Target, a bacterial NIPSNAP domain-containing protein: MFYELRQYKIIDGKMEAFVELMETEIIPFQVGKGMVITGSFRGQDDSTTYVWMRRFNSEAEREQLYAAVYESDEWKTSFAPRVGELMDREGINVQRIVPTPRSVTQ

Starting nanobody: EVQLVESGGGLVQPGGSLTLSCAASGFTFSKAYMAWYRQAPGKKRELVAAIIDLGVPNYMDSVKGRFTISRDNAKNSVYLQMNSLRAEDTAVYYCARISYYDFGILSWGQGTLVTVSS

A model of the two together, with the target as the first chain:
């Protein structure tokens, strides 16, 4: 079991559009495929930072859910191009993290 | 070894046209997402156009209607047709391979210079 901590840089002036896309379309789509999305955040003072988190029970589950989402025709035609117009791909940072024993988030 | 080799850059007058090519090797090209980026002097590198494995393109606003990205899976190549060129299109153009699941850039080409000047 692990989390992905995903940090994106959003193109200046595009954060509101990106959050709308994530909250109304992308996150519901990914949850509908079985993904567990535990947080979605934007920078309080940095208008370009977006952070979100997903939880996976195993690497095998992550691979299965990634295939179900990212290899789907819906993702490729409806979401991938739109995300590409809103974010700076060179600013992406992804880390795998696990809860500490007393973390409220498990 | 992954290689991305751009060609087709050069000097062109405003209103002119160029076609950029990127020859790819070392990965399954037909399943890859590909993109063109550019970097003008003193500026950050920016996305120009991208194309997914199904051939669906997307473009930055300033090039829509002027530039066309395409791919030829039989030749392992991605192209950028640039029409109605403007001085602000002057940049080094880079071919890039994009991860479809983490959105990151997996590989860069060496770049090809496009200069738009009268």
């Amino acid at each position: 079991m692990f989390y992905e901590l995903r940090q994106y840089k959003i193109i200046d002036g595009k954060m509101e559009a990106f959050v709308e896309l994530m909250e109304t379309e992308i996150i519901p789509f990914q949850v509908g495929k079985g993904m567990v999305i535990t947080g979605s955040f934007r920078g309080q003072d940095d208008s370009t930072t977006y952070v979100w988190m997903r939880r996976f029970n195993s690497e095998a589950e992550r691979e299965q859910l990634y295939a179900a989402v990212y290899e789907s025709d819906e993702w490729k035609t409806s979401f991938a191009p739109r995300v590409g117009e809103l974010m700076d791909r060179e600013g992406i940072n992804v880390q795998r993290i696990v809860p500490t024993p007393r973390s409220v988030t498990q | 070894e992954v290689q991305l080799v751009e060609s087709g850059g050069g000097l062109v007058q405003p209103g002119g046209s160029l076609t950029l090519s990127c020859a790819a090797s070392g990965f399954t090209f037909s399943k890859a997402y590909m993109a063109w980026y550019r970097q003008a002097p003193g500026k950050k590198r920016e996305l120009v156009a991208a194309i997914i494995d199904l051939g669906v393109p997307n473009y930055m606003d300033s090039v829509k209607g002027r530039f066309t990205i395409s791919r030829d899976n039989a030749k392992n190549s991605v192209y950028l047709q640039m029409n109605s060129l403007r001085a602000e299109d002057t940049a080094v153009y880079y071919c890039a391979r994009i991860s479809y699941y983490d959105f990151g850039i997996l590989s860069w080409g060496q770049g090809t210079l496009v200069t738009v000047s009268s």

The site combines a largely hydrophobic patch (target Tyr66, Tyr70, Trp75, Val83, Met87) with charged residues, including target Arg6, Glu71, Lys76, Arg89 and Glu90. All structures and outcomes here are computed predictions, not measurements. Each variant makes swaps in the incumbent, the best binder so far, and numbering is sequential along each chain.

Problem: How do Tyr33Lys in CDR1 and Ile105Leu in CDR3 fare?

Solution: They score below the starting design. Tyr33 only grazes the target, while Ile105 rests on target Arg89. The variant cannot be placed reliably, so its contacts are unknown.

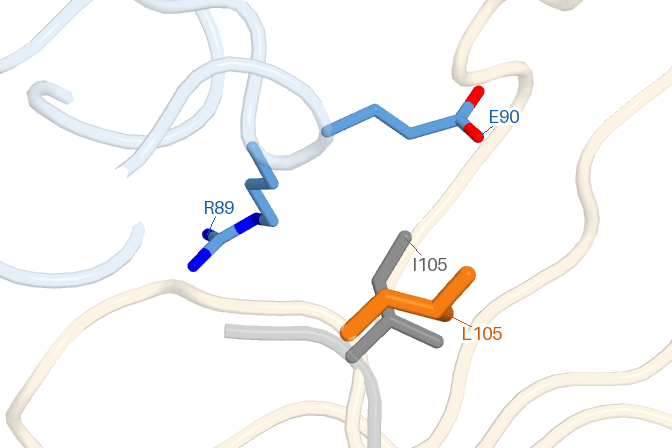
Ile105Leu on the earlier pose near target Arg89 and Glu90, with the old side chain gray, the new orange and target residues blue. The close-ups each come from a single predicted structure, whose polar contacts are dashed; the discussion ignores those that don't recur across predictions.

Problem: What about Val56Glu in CDR2, with Ile98Leu and Asp102Phe in CDR3?

Solution: This variant scores below the incumbent and has no dependable pose. Ile98 lies against target Arg89, and Asp102 brushes target Arg6, so removing the acid may cost a favorable charge.

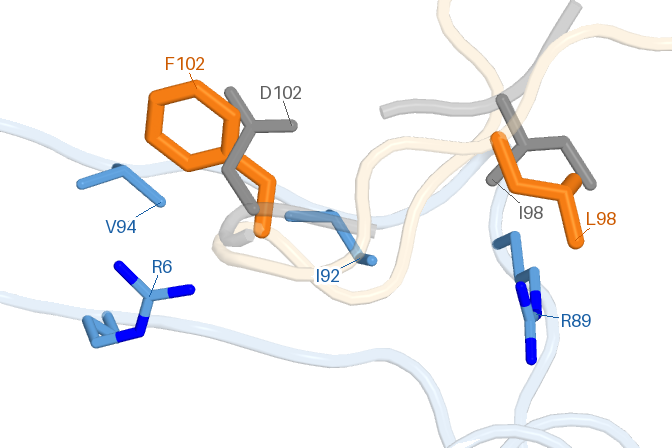
Asp102Phe and Ile98Leu near target Arg6, Arg89 and Ile92.

Problem: What follows from Tyr33Glu, Asp53Glu and Tyr101Leu?

Solution: The trio scores below the incumbent, its placement uncertain. A longer acid may disturb Asp53's salt bridge to target Lys76, and leucine lacks the ring Tyr101 sets against target Tyr66 and Tyr70.

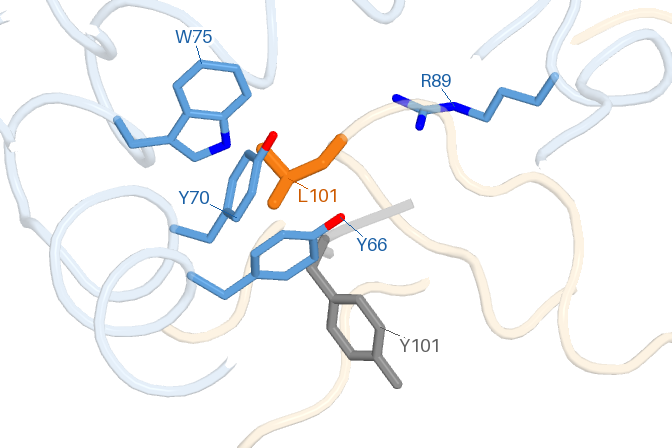
Tyr101Leu on the earlier pose, beside target Tyr66 and Tyr70.

Problem: How do Tyr33Gln, Tyr101Val and Phe103Asp compare?

Solution: They score below the incumbent. Three aromatic rings go at once, including Phe103, which nestles among target Tyr8, Trp75, Val83 and Met87. No trustworthy pose shows what replaces them.

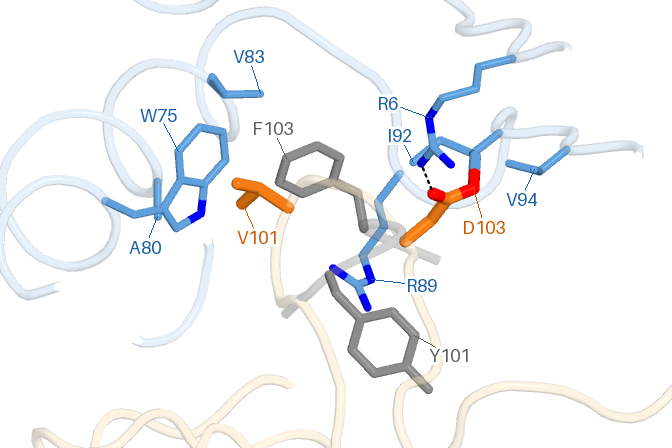
Phe103Asp and Tyr101Val with target Arg6, Trp75 and Val83.

Problem: What do Asn58Ser and Ile105Thr do?

Solution: The pair scores below the incumbent, leaving the pose unresolved. Smaller side chains may lose the contacts of Asn58, in CDR2, with target Pro81 and Glu85, and of Ile105 with target Arg89.

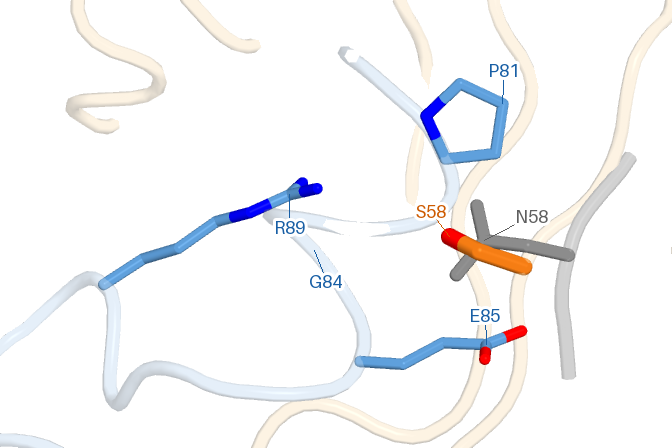
Asn58Ser near target Pro81, Gly84 and Glu85.

Problem: What comes of Asn58Tyr, Asp102Glu and Phe103Val?

Solution: The incumbent scores above this variant, which finds no clear pose. Valine would fill less of Phe103's hydrophobic niche, but the other swaps could equally be responsible.

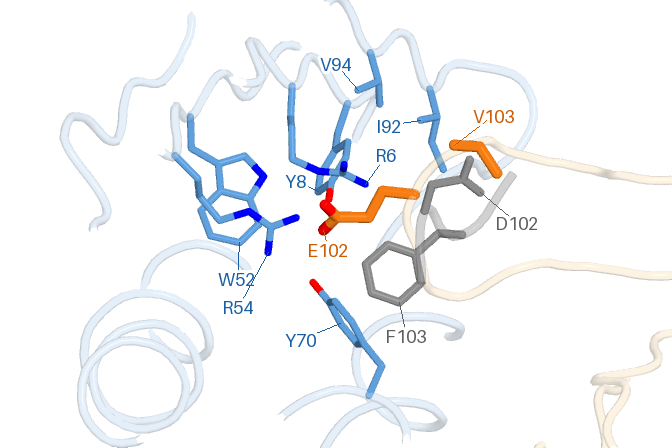
Phe103Val and Asp102Glu on the earlier pose, near target Arg6, Tyr8 and Ile92.

Problem: How do Asp53Trp and Tyr101Phe fare?

Solution: They score below the incumbent, without a reliable placement. Tryptophan cannot keep the salt bridge to target Lys76, while phenylalanine retains a ring for target Tyr66 and Tyr70 but drops the hydroxyl.

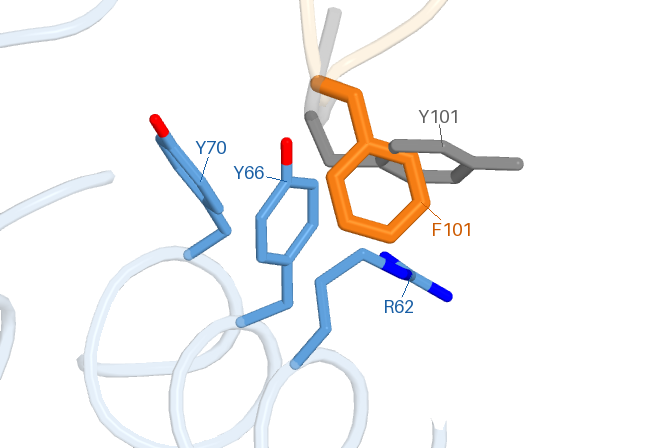
Tyr101Phe on the earlier pose, near target Arg62, Tyr66 and Tyr70.

Problem: What about Asn58Glu with Phe103Asp?

Solution: This pair scores below the incumbent. Its contacts are uncertain, but Glu58 would bring an acid beside target Glu85, risking repulsion just as Phe103's hydrophobic packing disappears.

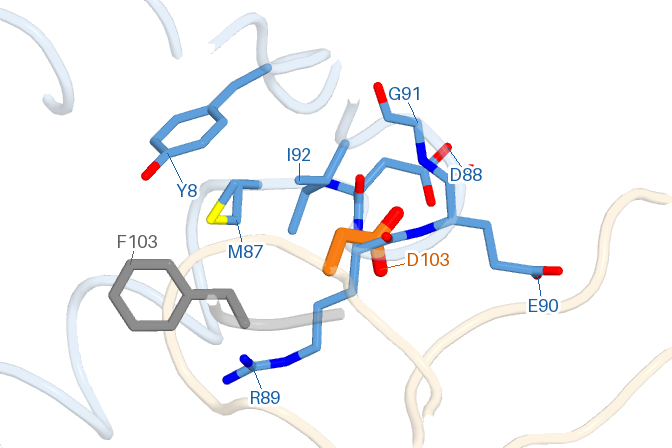
Phe103Asp on the earlier pose, near target Tyr8, Met87 and Arg89.

Problem: What follows from Asn58Gly, Tyr59Gly and Tyr101Asp?

Solution: The variant scores below the incumbent and lacks a settled pose. Asn58 and, marginally, Tyr59 touch target Glu85. Two glycines may loosen CDR2, and aspartate seems a poor partner for target Tyr66 and Tyr70.

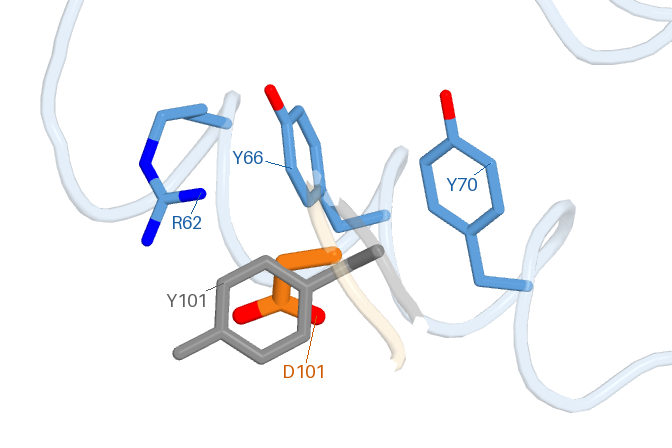
Tyr101Asp near target Arg62, Tyr66 and Tyr70.

Problem: How do Ile98Gln and Tyr101Trp compare?

Solution: They score below the incumbent. Glutamine may fit target Arg89 less snugly, or tryptophan may crowd the target tyrosines, but the pose is too doubtful to tell.

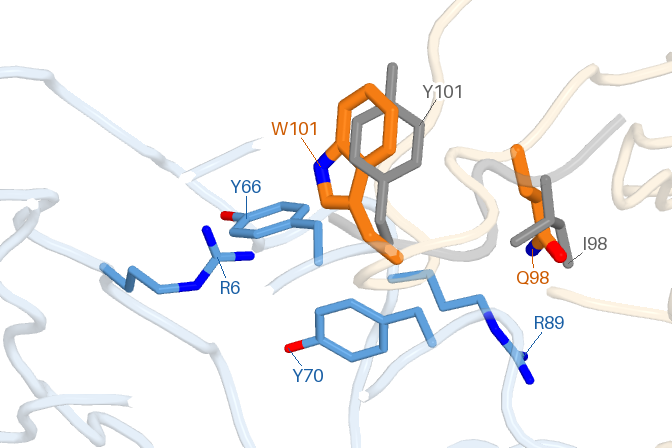
Tyr101Trp and Ile98Gln with target Tyr66, Tyr70 and Arg89.

Problem: What do Tyr101His and Phe103Asp do?

Solution: This variant scores far above the incumbent and replaces it. His101 keeps the packing against target Tyr66 and Tyr70 and adds a backbone hydrogen bond to target Arg6. Asp103 trades the hydrophobic niche and a backbone hydrogen bond to target Arg89 for a salt bridge with that same Arg6. Binder Asp102 now meets target Met87, although binder Lys44 nears the like-charged target Lys9. Phe103Asp also appears in two losing variants, so its value may depend on the accompanying swaps.

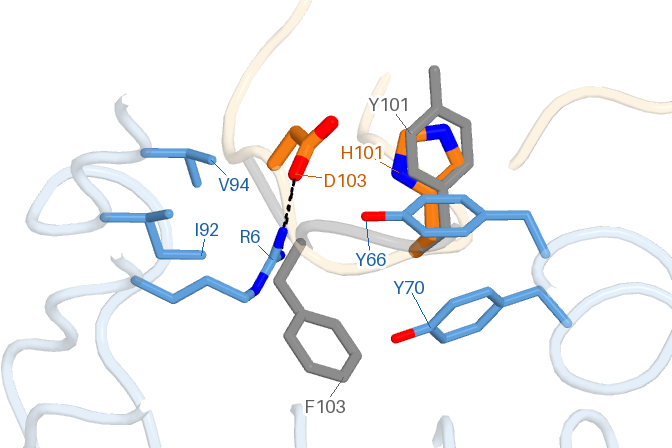
Phe103Asp and Tyr101His near target Arg6, Tyr66 and Tyr70, with the old binder laid onto the new pose.

Problem: What comes of Ile52Asp and Tyr100Gly?

Solution: They score far below the new incumbent, with no credible pose. Ile52 leans on target Lys76 and Tyr100 on target Tyr70, so a short acid and a glycine probably sacrifice packing in both CDR2 and CDR3.

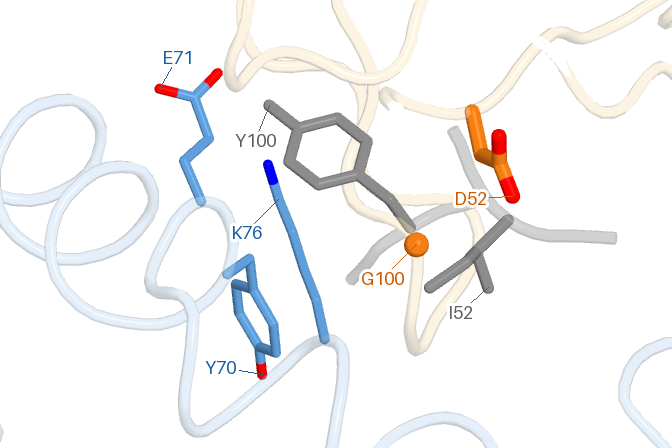
Tyr100Gly and Ile52Asp near target Tyr70, Glu71 and Lys76.

Problem: How do Ile98Thr and His101Arg fare?

Solution: The pair scores above the incumbent and is carried forward. Thr98 still touches target Arg89. Arg101 lies along target Tyr66 and Tyr70 and forms salt bridges with target Glu63 and Glu71, plausibly outweighing repulsion from target Arg62. Elsewhere, binder Tyr33 gains packing against target Ala80 and Arg89, and binder Tyr37 hydrogen-bonds to target Asp88. The Lys44 charge conflict disappears, but target Lys76 loses its packing with binder Ile52 and its bridge to binder Asp53.

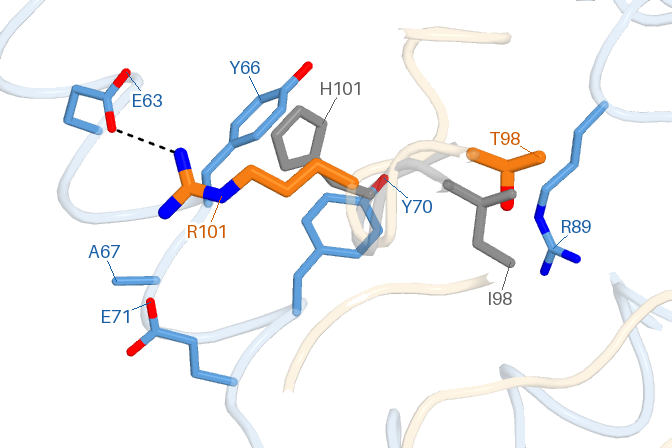
His101Arg and Ile98Thr with target Glu63, Tyr66, Tyr70, Glu71 and Arg89.

Problem: What about Asn58Ser with Asp103Phe?

Solution: The result scores far below the incumbent and cannot be placed with confidence. Restoring phenylalanine removes the salt bridge to target Arg6, but serine may also weaken Asn58's contacts with target Gly84 and Glu85.

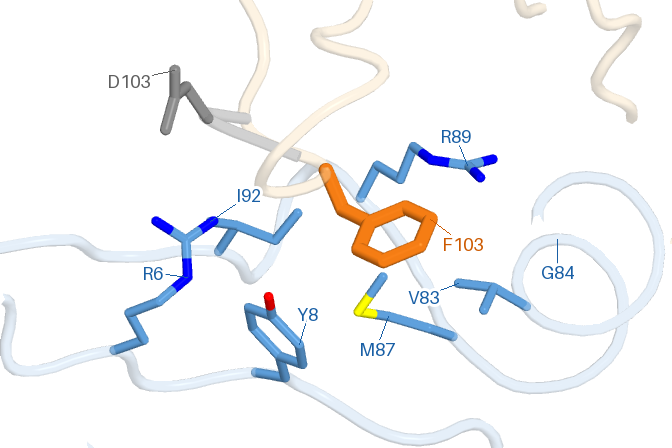
Asp103Phe on the earlier pose, near target Arg6, Tyr8 and Met87.

Problem: What follows from Tyr33Leu, Asn58Gln and Gly104Leu?

Solution: These swaps score far below the incumbent, and their contacts are unresolved. They remove the ring against target Ala80 and Arg89, lengthen the amide beside target Gly84, and add bulk where Gly104 skims target Arg89 and Ile92. Any could hurt.

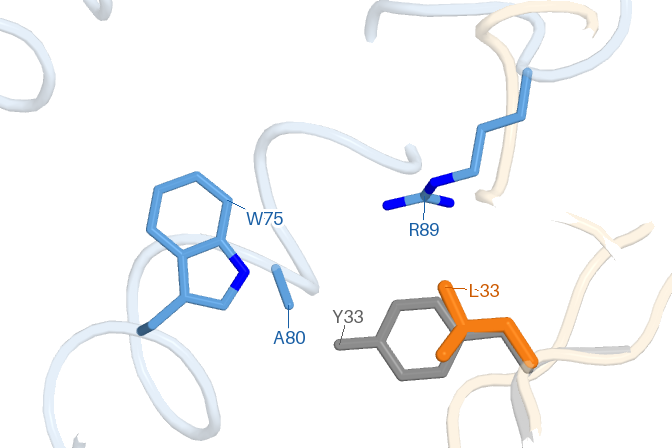
Tyr33Leu on the earlier pose, near target Trp75, Ala80 and Arg89.

Problem: How do Leu54Val, Thr98Ile and Ile105Pro compare?

Solution: Scoring above the incumbent, this variant takes its place. Val54 keeps contact with target Lys76 and Ile98 with target Arg89, while Pro105 gives up target Glu90 and finds no steady partner. Binder Tyr33 and Tyr100 gain hydrogen bonds to target Trp75 and Glu71, respectively, and binder Asp102 settles against target Arg89, though Asp103 loses its bridge to target Arg6. Proline may reshape CDR3, but the swapped residues' own contacts do not explain the gain.

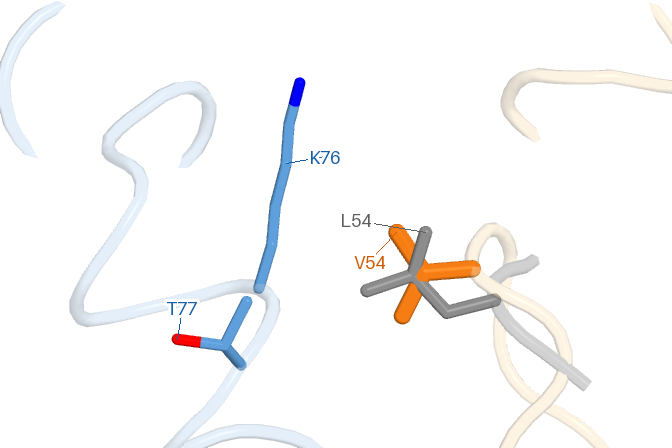
Leu54Val beside target Lys76 and Thr77.

Problem: What do Ile98Phe and Gly104Pro do?

Solution: They score far below the incumbent, with no dependable pose. A ring may be too bulky where Ile98 meets target Arg89. Gly104 hardly touches target Ile92, so proline may matter more by restricting the backbone.

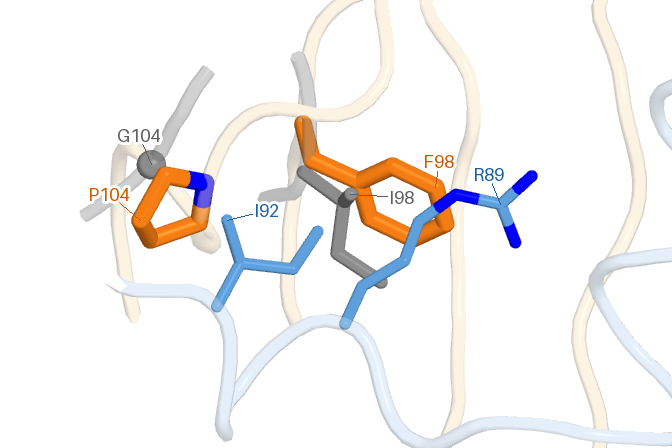
Ile98Phe and Gly104Pro near target Arg89 and Ile92.

The best design scores far above the start and differs from it by Leu54Val, Tyr101Arg, Phe103Asp and Ile105Pro: EVQLVESGGGLVQPGGSLTLSCAASGFTFSKAYMAWYRQAPGKKRELVAAIIDVGVPNYMDSVKGRFTISRDNAKNSVYLQMNSLRAEDTAVYYCARISYRDDGPLSWGQGTLVTVSS

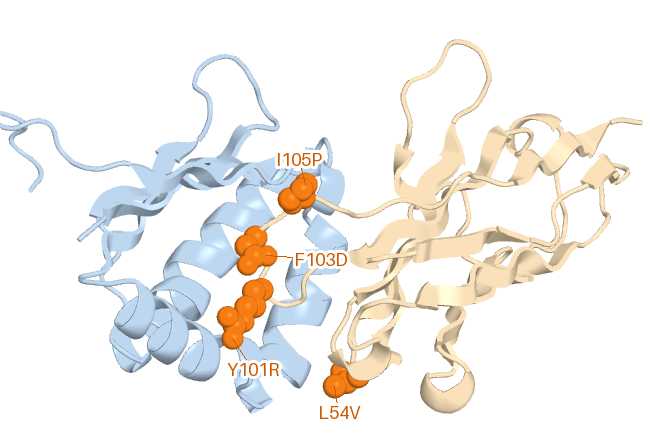
The final complex, with the target pale blue, the binder pale orange and side chains that differ from the start as orange spheres.

The predictions favor a CDR3 that combines packing with complementary charge. That means a compact, branched residue at 98 against target Arg89, tyrosine at 100 for target Tyr70 and Glu71, and a long cation at 101 that crosses target Tyr66 and Tyr70 to reach target Glu63. Binder Asp102 pairs with target Arg89 and makes a backbone hydrogen bond to target Arg6. Aspartate at 103 and proline at 105 belong to the favored combination, though neither ends with a steady contact.

Outside CDR3, binder Tyr33 and Asn58 hydrogen-bond to target Trp75 and the target Gly84 backbone, while aliphatic residues at 52, 54 and 56 cover target Lys76, Ala80 and Pro81. Framework Tyr37, Arg45 and Trp108 gather around target Glu90.

No swap is tested alone, so individual effects remain inferences. Still, every variant that replaces binder Tyr33, Asn58, Asp102 or Gly104 scores below its incumbent, and the predictions favor leaving them intact and avoiding extra bulk at 98.